Designing a minibinder against an HTH cro/C1-type domain

The target was an HTH cro/C1-type domain-containing protein from Alphaproteobacteria.

Target sequence: MSEAMIIDPERLVLVRKTRKIGRPKLAKLTGLSERAIARLEGALNAKGDVPLATVHRIAIALQVRPELLTGQLPFTMAALLPTEVPDCCSCGTCTAH

Starting binder sequence: GPFSPAKSFEKYMNKYSKNSPIAKAEFEKLYEEVKKQPNLSQDDVENIVYKTLNEVEELEAQQ

Predicted complex (target, then binder):
Amino acid sequence: MSEAMIIDPERLVLVRKTRKIGRPKLAKLTGLSERAIARLEGALNAKGDVPLATVHRIAIALQVRPELLTGQLPFTMAALLPTEVPDCCSCGTCTAH
Amino acid sequence: GPFSPAKSFEKYMNKYSKNSPIAKAEFEKLYEEVKKQPNLSQDDVENIVYKTLNEVEELEAQQ
């Protein structure tokens, strides 16, 4: 069973451009067509609802939380940091300073 | 040189018109309009291309 989510088109464009990738590369990474990416970015007068699994694939490709793309998180510079960036040092503590 | 929307569009036109007279006609019409708009971005060109493909697919379905 899949849930449908709505991606904020302006956020998708901004994140993709922040990662400096074009629509063809994002399409390849996500398994979507280039036209589907364009629709999600607000082109072609199309609505941007997609299965939750698709939102997760886009989020992984763009290295952001899915909630950033759907508008559930604030659009901040911290949210744009790649999700795989370690926030813990190798010393075994998780408190950064 | 600066980015040319017309040159970018022409690459897509050549790609998609190769085996379809309907596509050729539709892309040639849009090419004339793209040539008038030197400030289009690459995303803008792609959007026009995808809209043209949607139109071509609708026309081909009527064949």

Every structure and binding outcome here came from prediction, and none from measurement.

1. L30A ranked higher than the starting design. Position 30 lay in the binder's helix 2, and neither leucine nor alanine there made a lasting contact with the target, so the contacts did not explain the gain. The variant carrying Ala30 became the baseline, the design on which further mutations were made and against which they were judged.

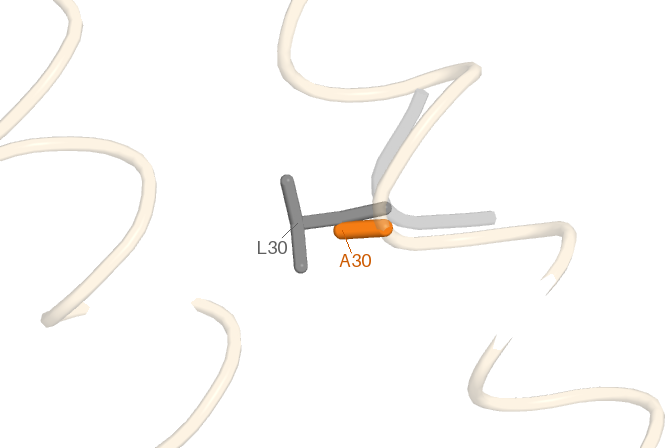
L30A is shown with the old side chain in gray and the new one in orange, with no target residue (blue in close-ups) near enough to be drawn. Each close-up shows one of several predicted models, with close polar atoms joined by dashes; the text goes by what most predictions agree on, which may be fewer bonds.

2. E57D brought a predicted loss. Glu57, in the binder's helix 3, formed a salt bridge with the target's Arg35, and Asp57 kept it. Aspartate carries the same charge on a side chain one methylene shorter, so the geometry may have been less favorable in this design, although the contacts showed no difference. The baseline retained Glu57.

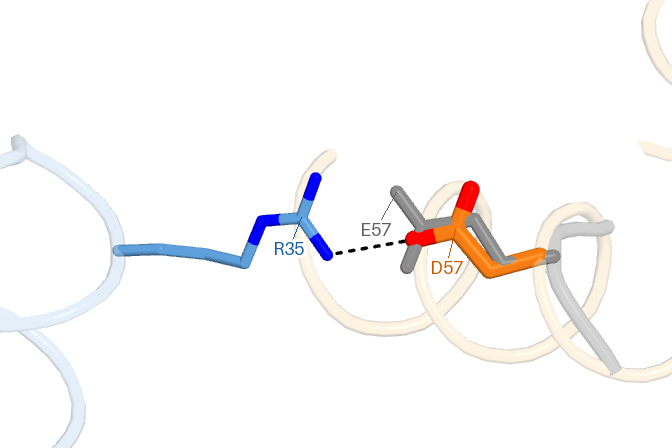
E57D is shown beside the target's Arg35.

3. D43R+N47Y+L53Y ranked far lower, and the binder could no longer be placed reliably on the target. In the baseline's helix 3, Asp43 formed salt bridges with target Arg16 and Lys17, Asn47 hydrogen-bonded to target Arg23 and touched target Ala43, and Leu53 rested against target Arg35. An arginine amid those positive charges was a plausible source of repulsion, but the bulky tyrosines could also have contributed. None of the mutations was kept.

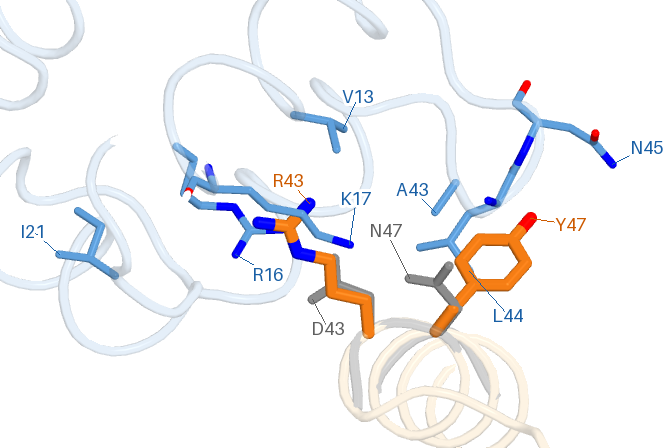
N47Y and D43R are overlaid on the baseline pose, near target residues including Arg16, Lys17, Ala43 and Leu44.

4. With Y50F+N54D+E57D, all in helix 3, the modelled interface improved. The binder's Phe50 gave up the tyrosine's hydrogen bond to target Glu34 but still lay against target Glu34, Arg35, Ala38 and Leu44. Where binder Asn54 had hydrogen-bonded to target Arg35, Asp54 formed salt bridges with both that arginine and target Arg39. Binder Asp57 stayed paired with Arg35, while binder Glu46 came close to the similarly charged Glu34. The added negative charge plausibly suited the arginines, and E57D alone had been a loss, but no single mutation could be credited. All three entered the baseline.

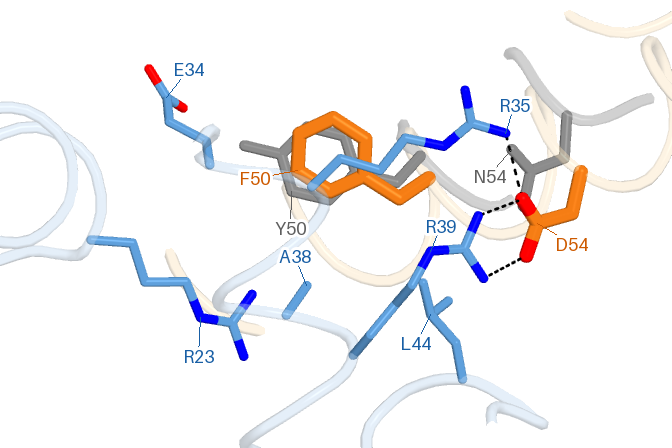
Y50F and N54D are shown with the target's Arg23, Glu34, Arg35, Ala38, Arg39 and Leu44.

5. K51R gave a predicted gain. Lys51, in the binder's helix 3, had leaned on Leu44 in a target loop. Arg51 preserved that contact and added a hydrogen bond to the backbone of target Ala43. Arginine's long side chain ends in a broad group of hydrogen-bond donors, which probably helped it engage the loop. Arg51 was carried forward.

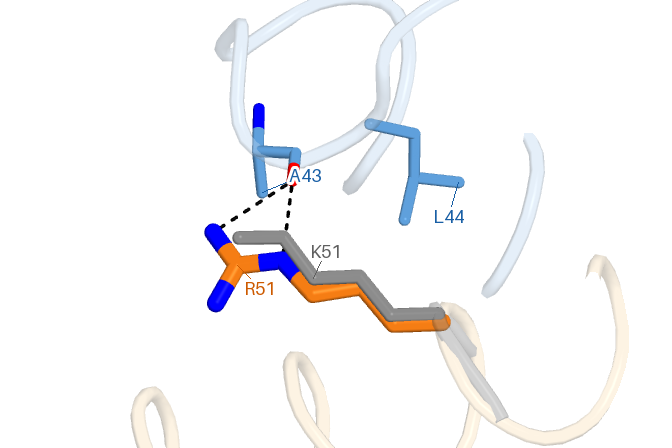
K51R appears next to the target's Ala43 and Leu44.

6. Y12V+F50R+D54L was far inferior by the score and yielded no dependable binding pose. In the baseline, Tyr12 of binder helix 1 hydrogen-bonded to target Glu34, binder Phe50 covered the patch around target Ala38 and Leu44, and binder Asp54 paired with target Arg35 and Arg39. The variant removed a hydroxyl and a carboxylate and replaced the Phe50 ring with a positive charge. Any of these changes could have mattered, and the baseline stood.

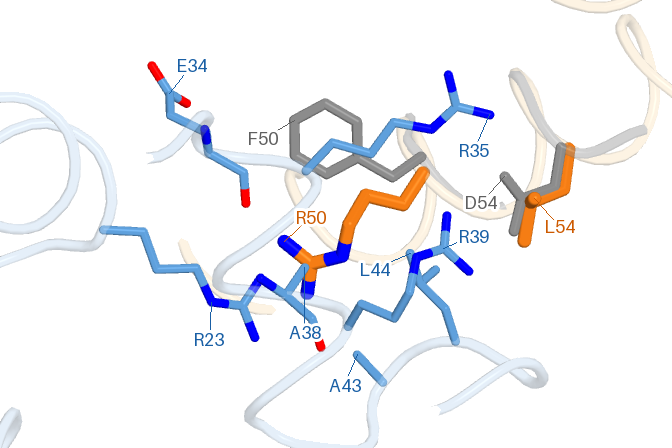
F50R and D54L are superimposed on the baseline pose, with target residues including Glu34, Arg35, Ala38, Arg39 and Leu44.

7. Y12D+D43W+F50M produced a large predicted loss, leaving the binder's position uncertain. Aspartate at binder position 12 put an acid where tyrosine had bonded to the target's acidic Glu34. Tryptophan at 43 could not reproduce the salt bridges to target Arg16 and Lys17, and methionine at 50 exchanged a flat packing surface for a flexible chain. Their separate effects could not be resolved, and the variant was dropped.

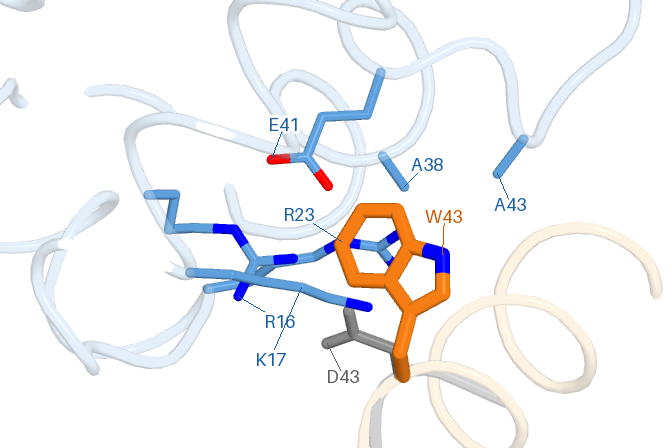
D43W is laid onto the baseline pose, among target residues including Arg16, Lys17, Arg23 and Glu41.

8. With E46V, the modelled interface deteriorated sharply, and no trustworthy pose remained. Glu46, in binder helix 3, had both rested against the target's Arg23 and formed a salt bridge with it. Valine removed the like-charge encounter with target Glu34, but it is short, uncharged and less suited to a helix. The pairing with Arg23 apparently outweighed any repulsion, and Glu46 stayed.

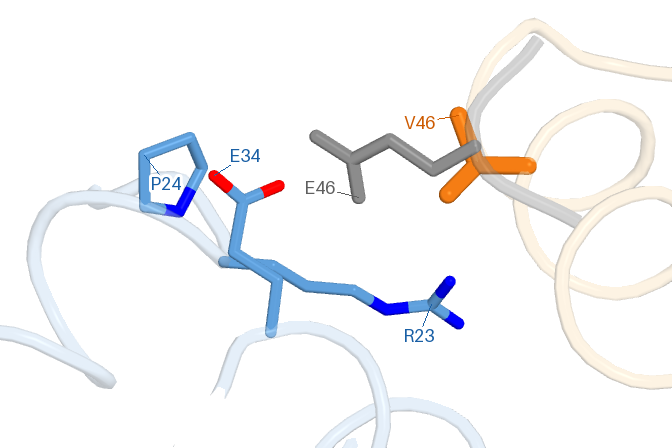
E46V is shown with the target's Arg23, Pro24 and Glu34.

9. E55K left the ranking essentially unchanged. Although position 55 lay in the binder's helix 3, neither glutamate nor lysine there touched the target consistently, which probably explained why a charge reversal was tolerated. Elsewhere, binder Asp43 stopped packing against target Arg23, at no evident cost. The baseline kept Glu55.

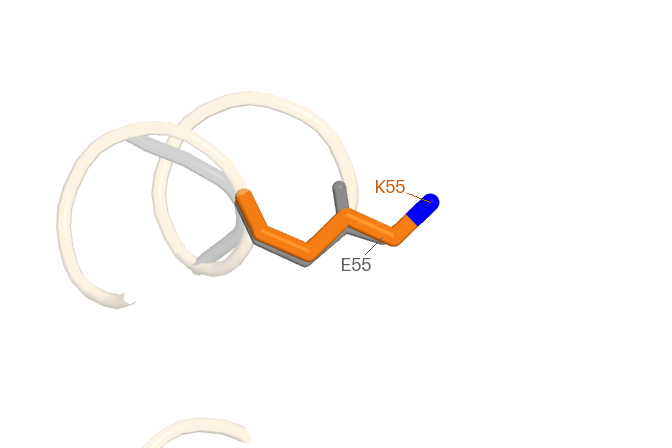
E55K is shown with no target residue close enough to be drawn.

10. L53E ranked far below the baseline, and the prediction did not settle on a convincing complex. The binder's Leu53 had packed against target Arg35. A glutamate might seem a natural partner for arginine, but binder Asp54 and Asp57 already supplied negative charge there. Leucine probably offered something different, a nonpolar surface for the arginine side chain to lie on, and it was retained.

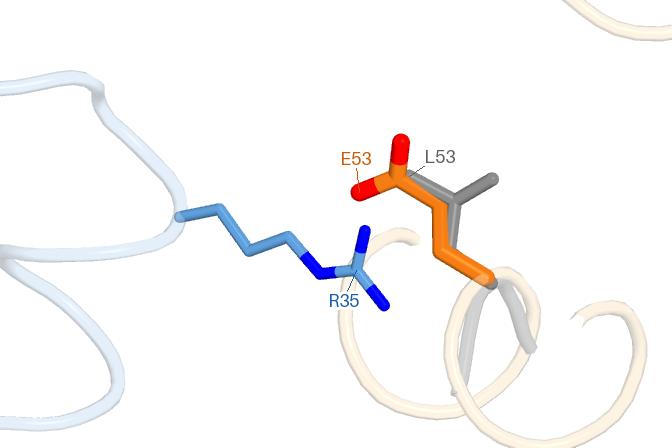
L53E is overlaid on the baseline pose beside the target's Arg35.

11. D57T was inferior by the score. The binder's Asp57 had formed a salt bridge with target Arg35, whereas Thr57 only grazed that residue. Threonine is polar but neutral, so the loss was consistent with a need for negative charge at this end of helix 3. Asp57 remained in the baseline.

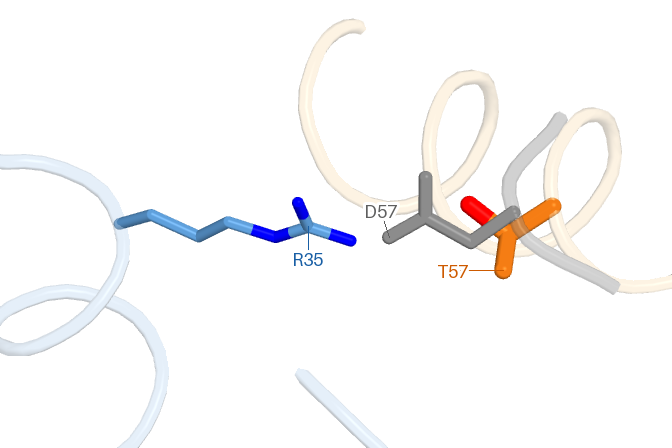
D57T appears alongside the target's Arg35.

12. R51Q led to a predicted loss. Like arginine, the binder's Gln51 hydrogen-bonded to the backbone of target Ala43 and lay against target Leu44, so the contacts alone did not account for the difference. Arginine's greater length or its charge may have mattered, and the baseline kept it.

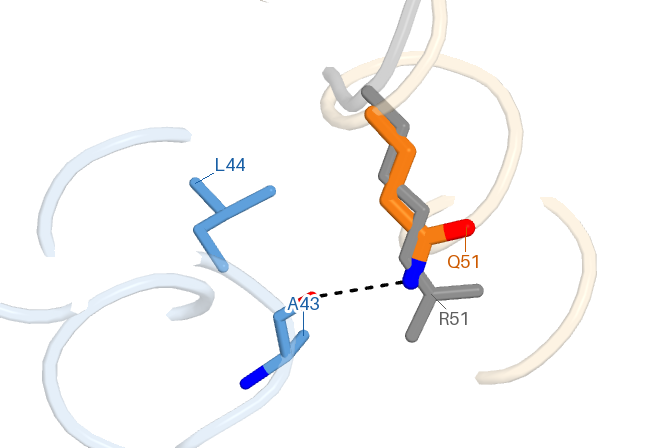
R51Q is shown with the target's Ala43 and Leu44.

13. F50V made the modelled interface deteriorate. The binder's Val50 still touched target Glu34, Arg35, Ala38 and Leu44, but the binder adopted a different pose. A small, branched side chain probably could not cover this patch from the position that the aromatic ring had allowed. Touching the same residues thus did not guarantee an equally good fit, and Phe50 was retained.

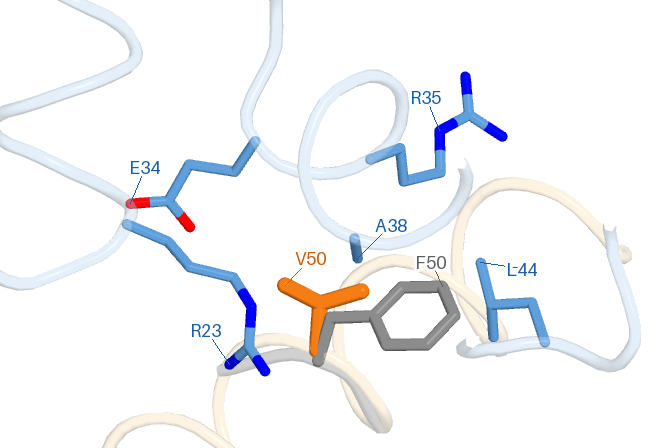
F50V is shown with the earlier binder laid onto the new pose, near target Arg23, Glu34, Arg35, Ala38 and Leu44.

14. D43E+R51Q+D54V ranked much lower, with no reliable placement of the binder. Glutamate at binder position 43 conserved the charge facing target Arg16 and Lys17 but lengthened the side chain. Glutamine at 51 had already been unfavorable alone, and valine at 54 could not form salt bridges with target Arg35 and Arg39. Losing that acid was a plausible contributor, though its effect was not isolated. The baseline was unchanged.

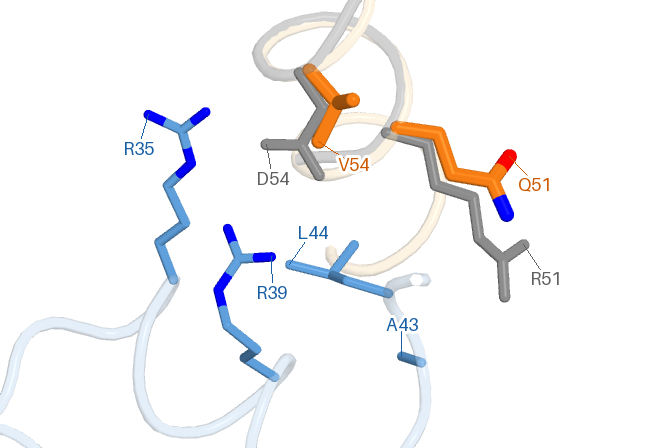
D54V and R51Q are superimposed on the baseline pose, with target Arg35, Arg39, Ala43 and Leu44.

15. E46R caused a large predicted loss, and the arrangement of the complex became uncertain. The binder's Glu46 had paired with target Arg23, so the mutation put a positive charge where a negative one had been complementary. Any attraction to the nearby target Glu34 apparently failed to compensate. Together with E46V, this suggested that the position needed an acid, and Glu46 was kept.

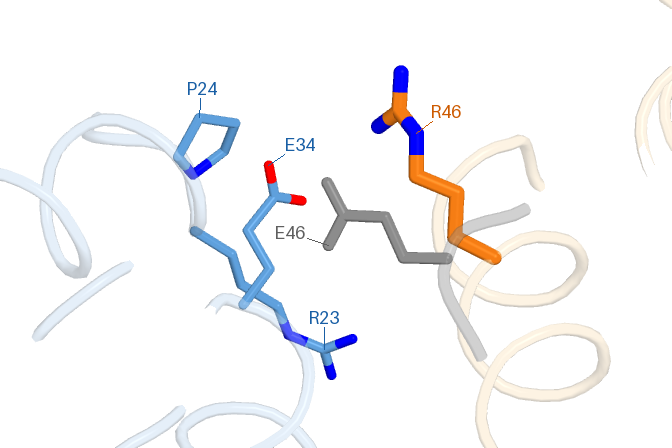
E46R appears with the target's Arg23, Pro24 and Glu34.

16. R51V proved far inferior by the score and gave no credible docked structure. The binder's Arg51 had reached the backbone of target Ala43 and the neighboring Leu44. Lysine, arginine and glutamine had all touched this loop, lysine without the hydrogen bond, so valine's short, branched shape was a likelier problem than the missing bond alone. Arg51 stayed in place.

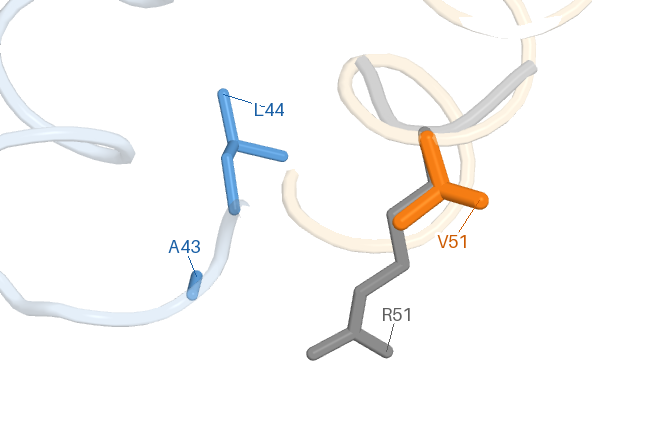
R51V is laid onto the baseline pose next to the target's Ala43 and Leu44.

17. With L53F, the modelled interface deteriorated greatly, and the binder had no well-defined position. Phenylalanine preserved the nonpolar character of binder Leu53, which had rested on target Arg35, but introduced a larger, rigid ring. Taken with L53E, the result suggested that size and shape mattered here as well as hydrophobicity. The mutation was not adopted.

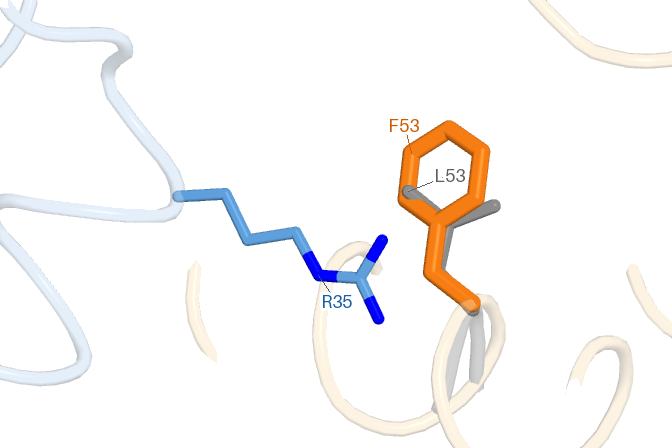
L53F is shown beside the target's Arg35.

The best design overall was variant 5, which carried L30A+Y50F+K51R+N54D+E57D relative to the start. It ranked far higher than the starting design, and its interface was predicted with confidence.

Final binder sequence: GPFSPAKSFEKYMNKYSKNSPIAKAEFEKAYEEVKKQPNLSQDDVENIVFRTLDEVDELEAQQ

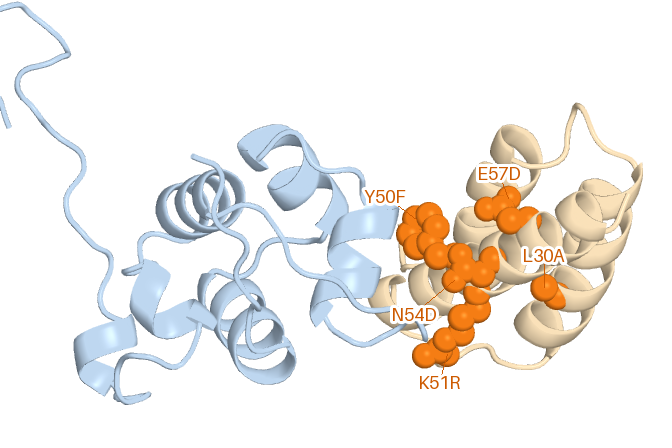
The whole final complex is shown with the target in pale blue, the binder in pale orange and the side chains that differ from the start as orange spheres.

Against this target, the predictions favored a binder that presented acids along helix 3 to a surface rich in arginine. Binder Asp43 paired with target Arg16 and Lys17, binder Glu46 with target Arg23, binder Asp54 with target Arg35 and Arg39, and binder Asp57 with target Arg35. Single mutations supported the need for an acid at 46 and 57, whereas the evidence at 43 and 54 came from combined mutations. Hydrogen bonds from binder Tyr12 to target Glu34 and from binder Asn47 to target Arg23 accompanied these pairs, though neither was tested alone.

Between the acids, the predictions favored particular shapes on the binder: an aromatic ring at 50 over target Glu34, Arg35, Ala38 and Leu44, a leucine at 53 against target Arg35, and an arginine at 51 reaching the target loop at Ala43 and Leu44. The changes to avoid, by the same predictions, were removing or reversing the charge at 46, removing it at 57, shrinking the side chain at 50 or 51, and placing an acid or an aromatic ring at 53.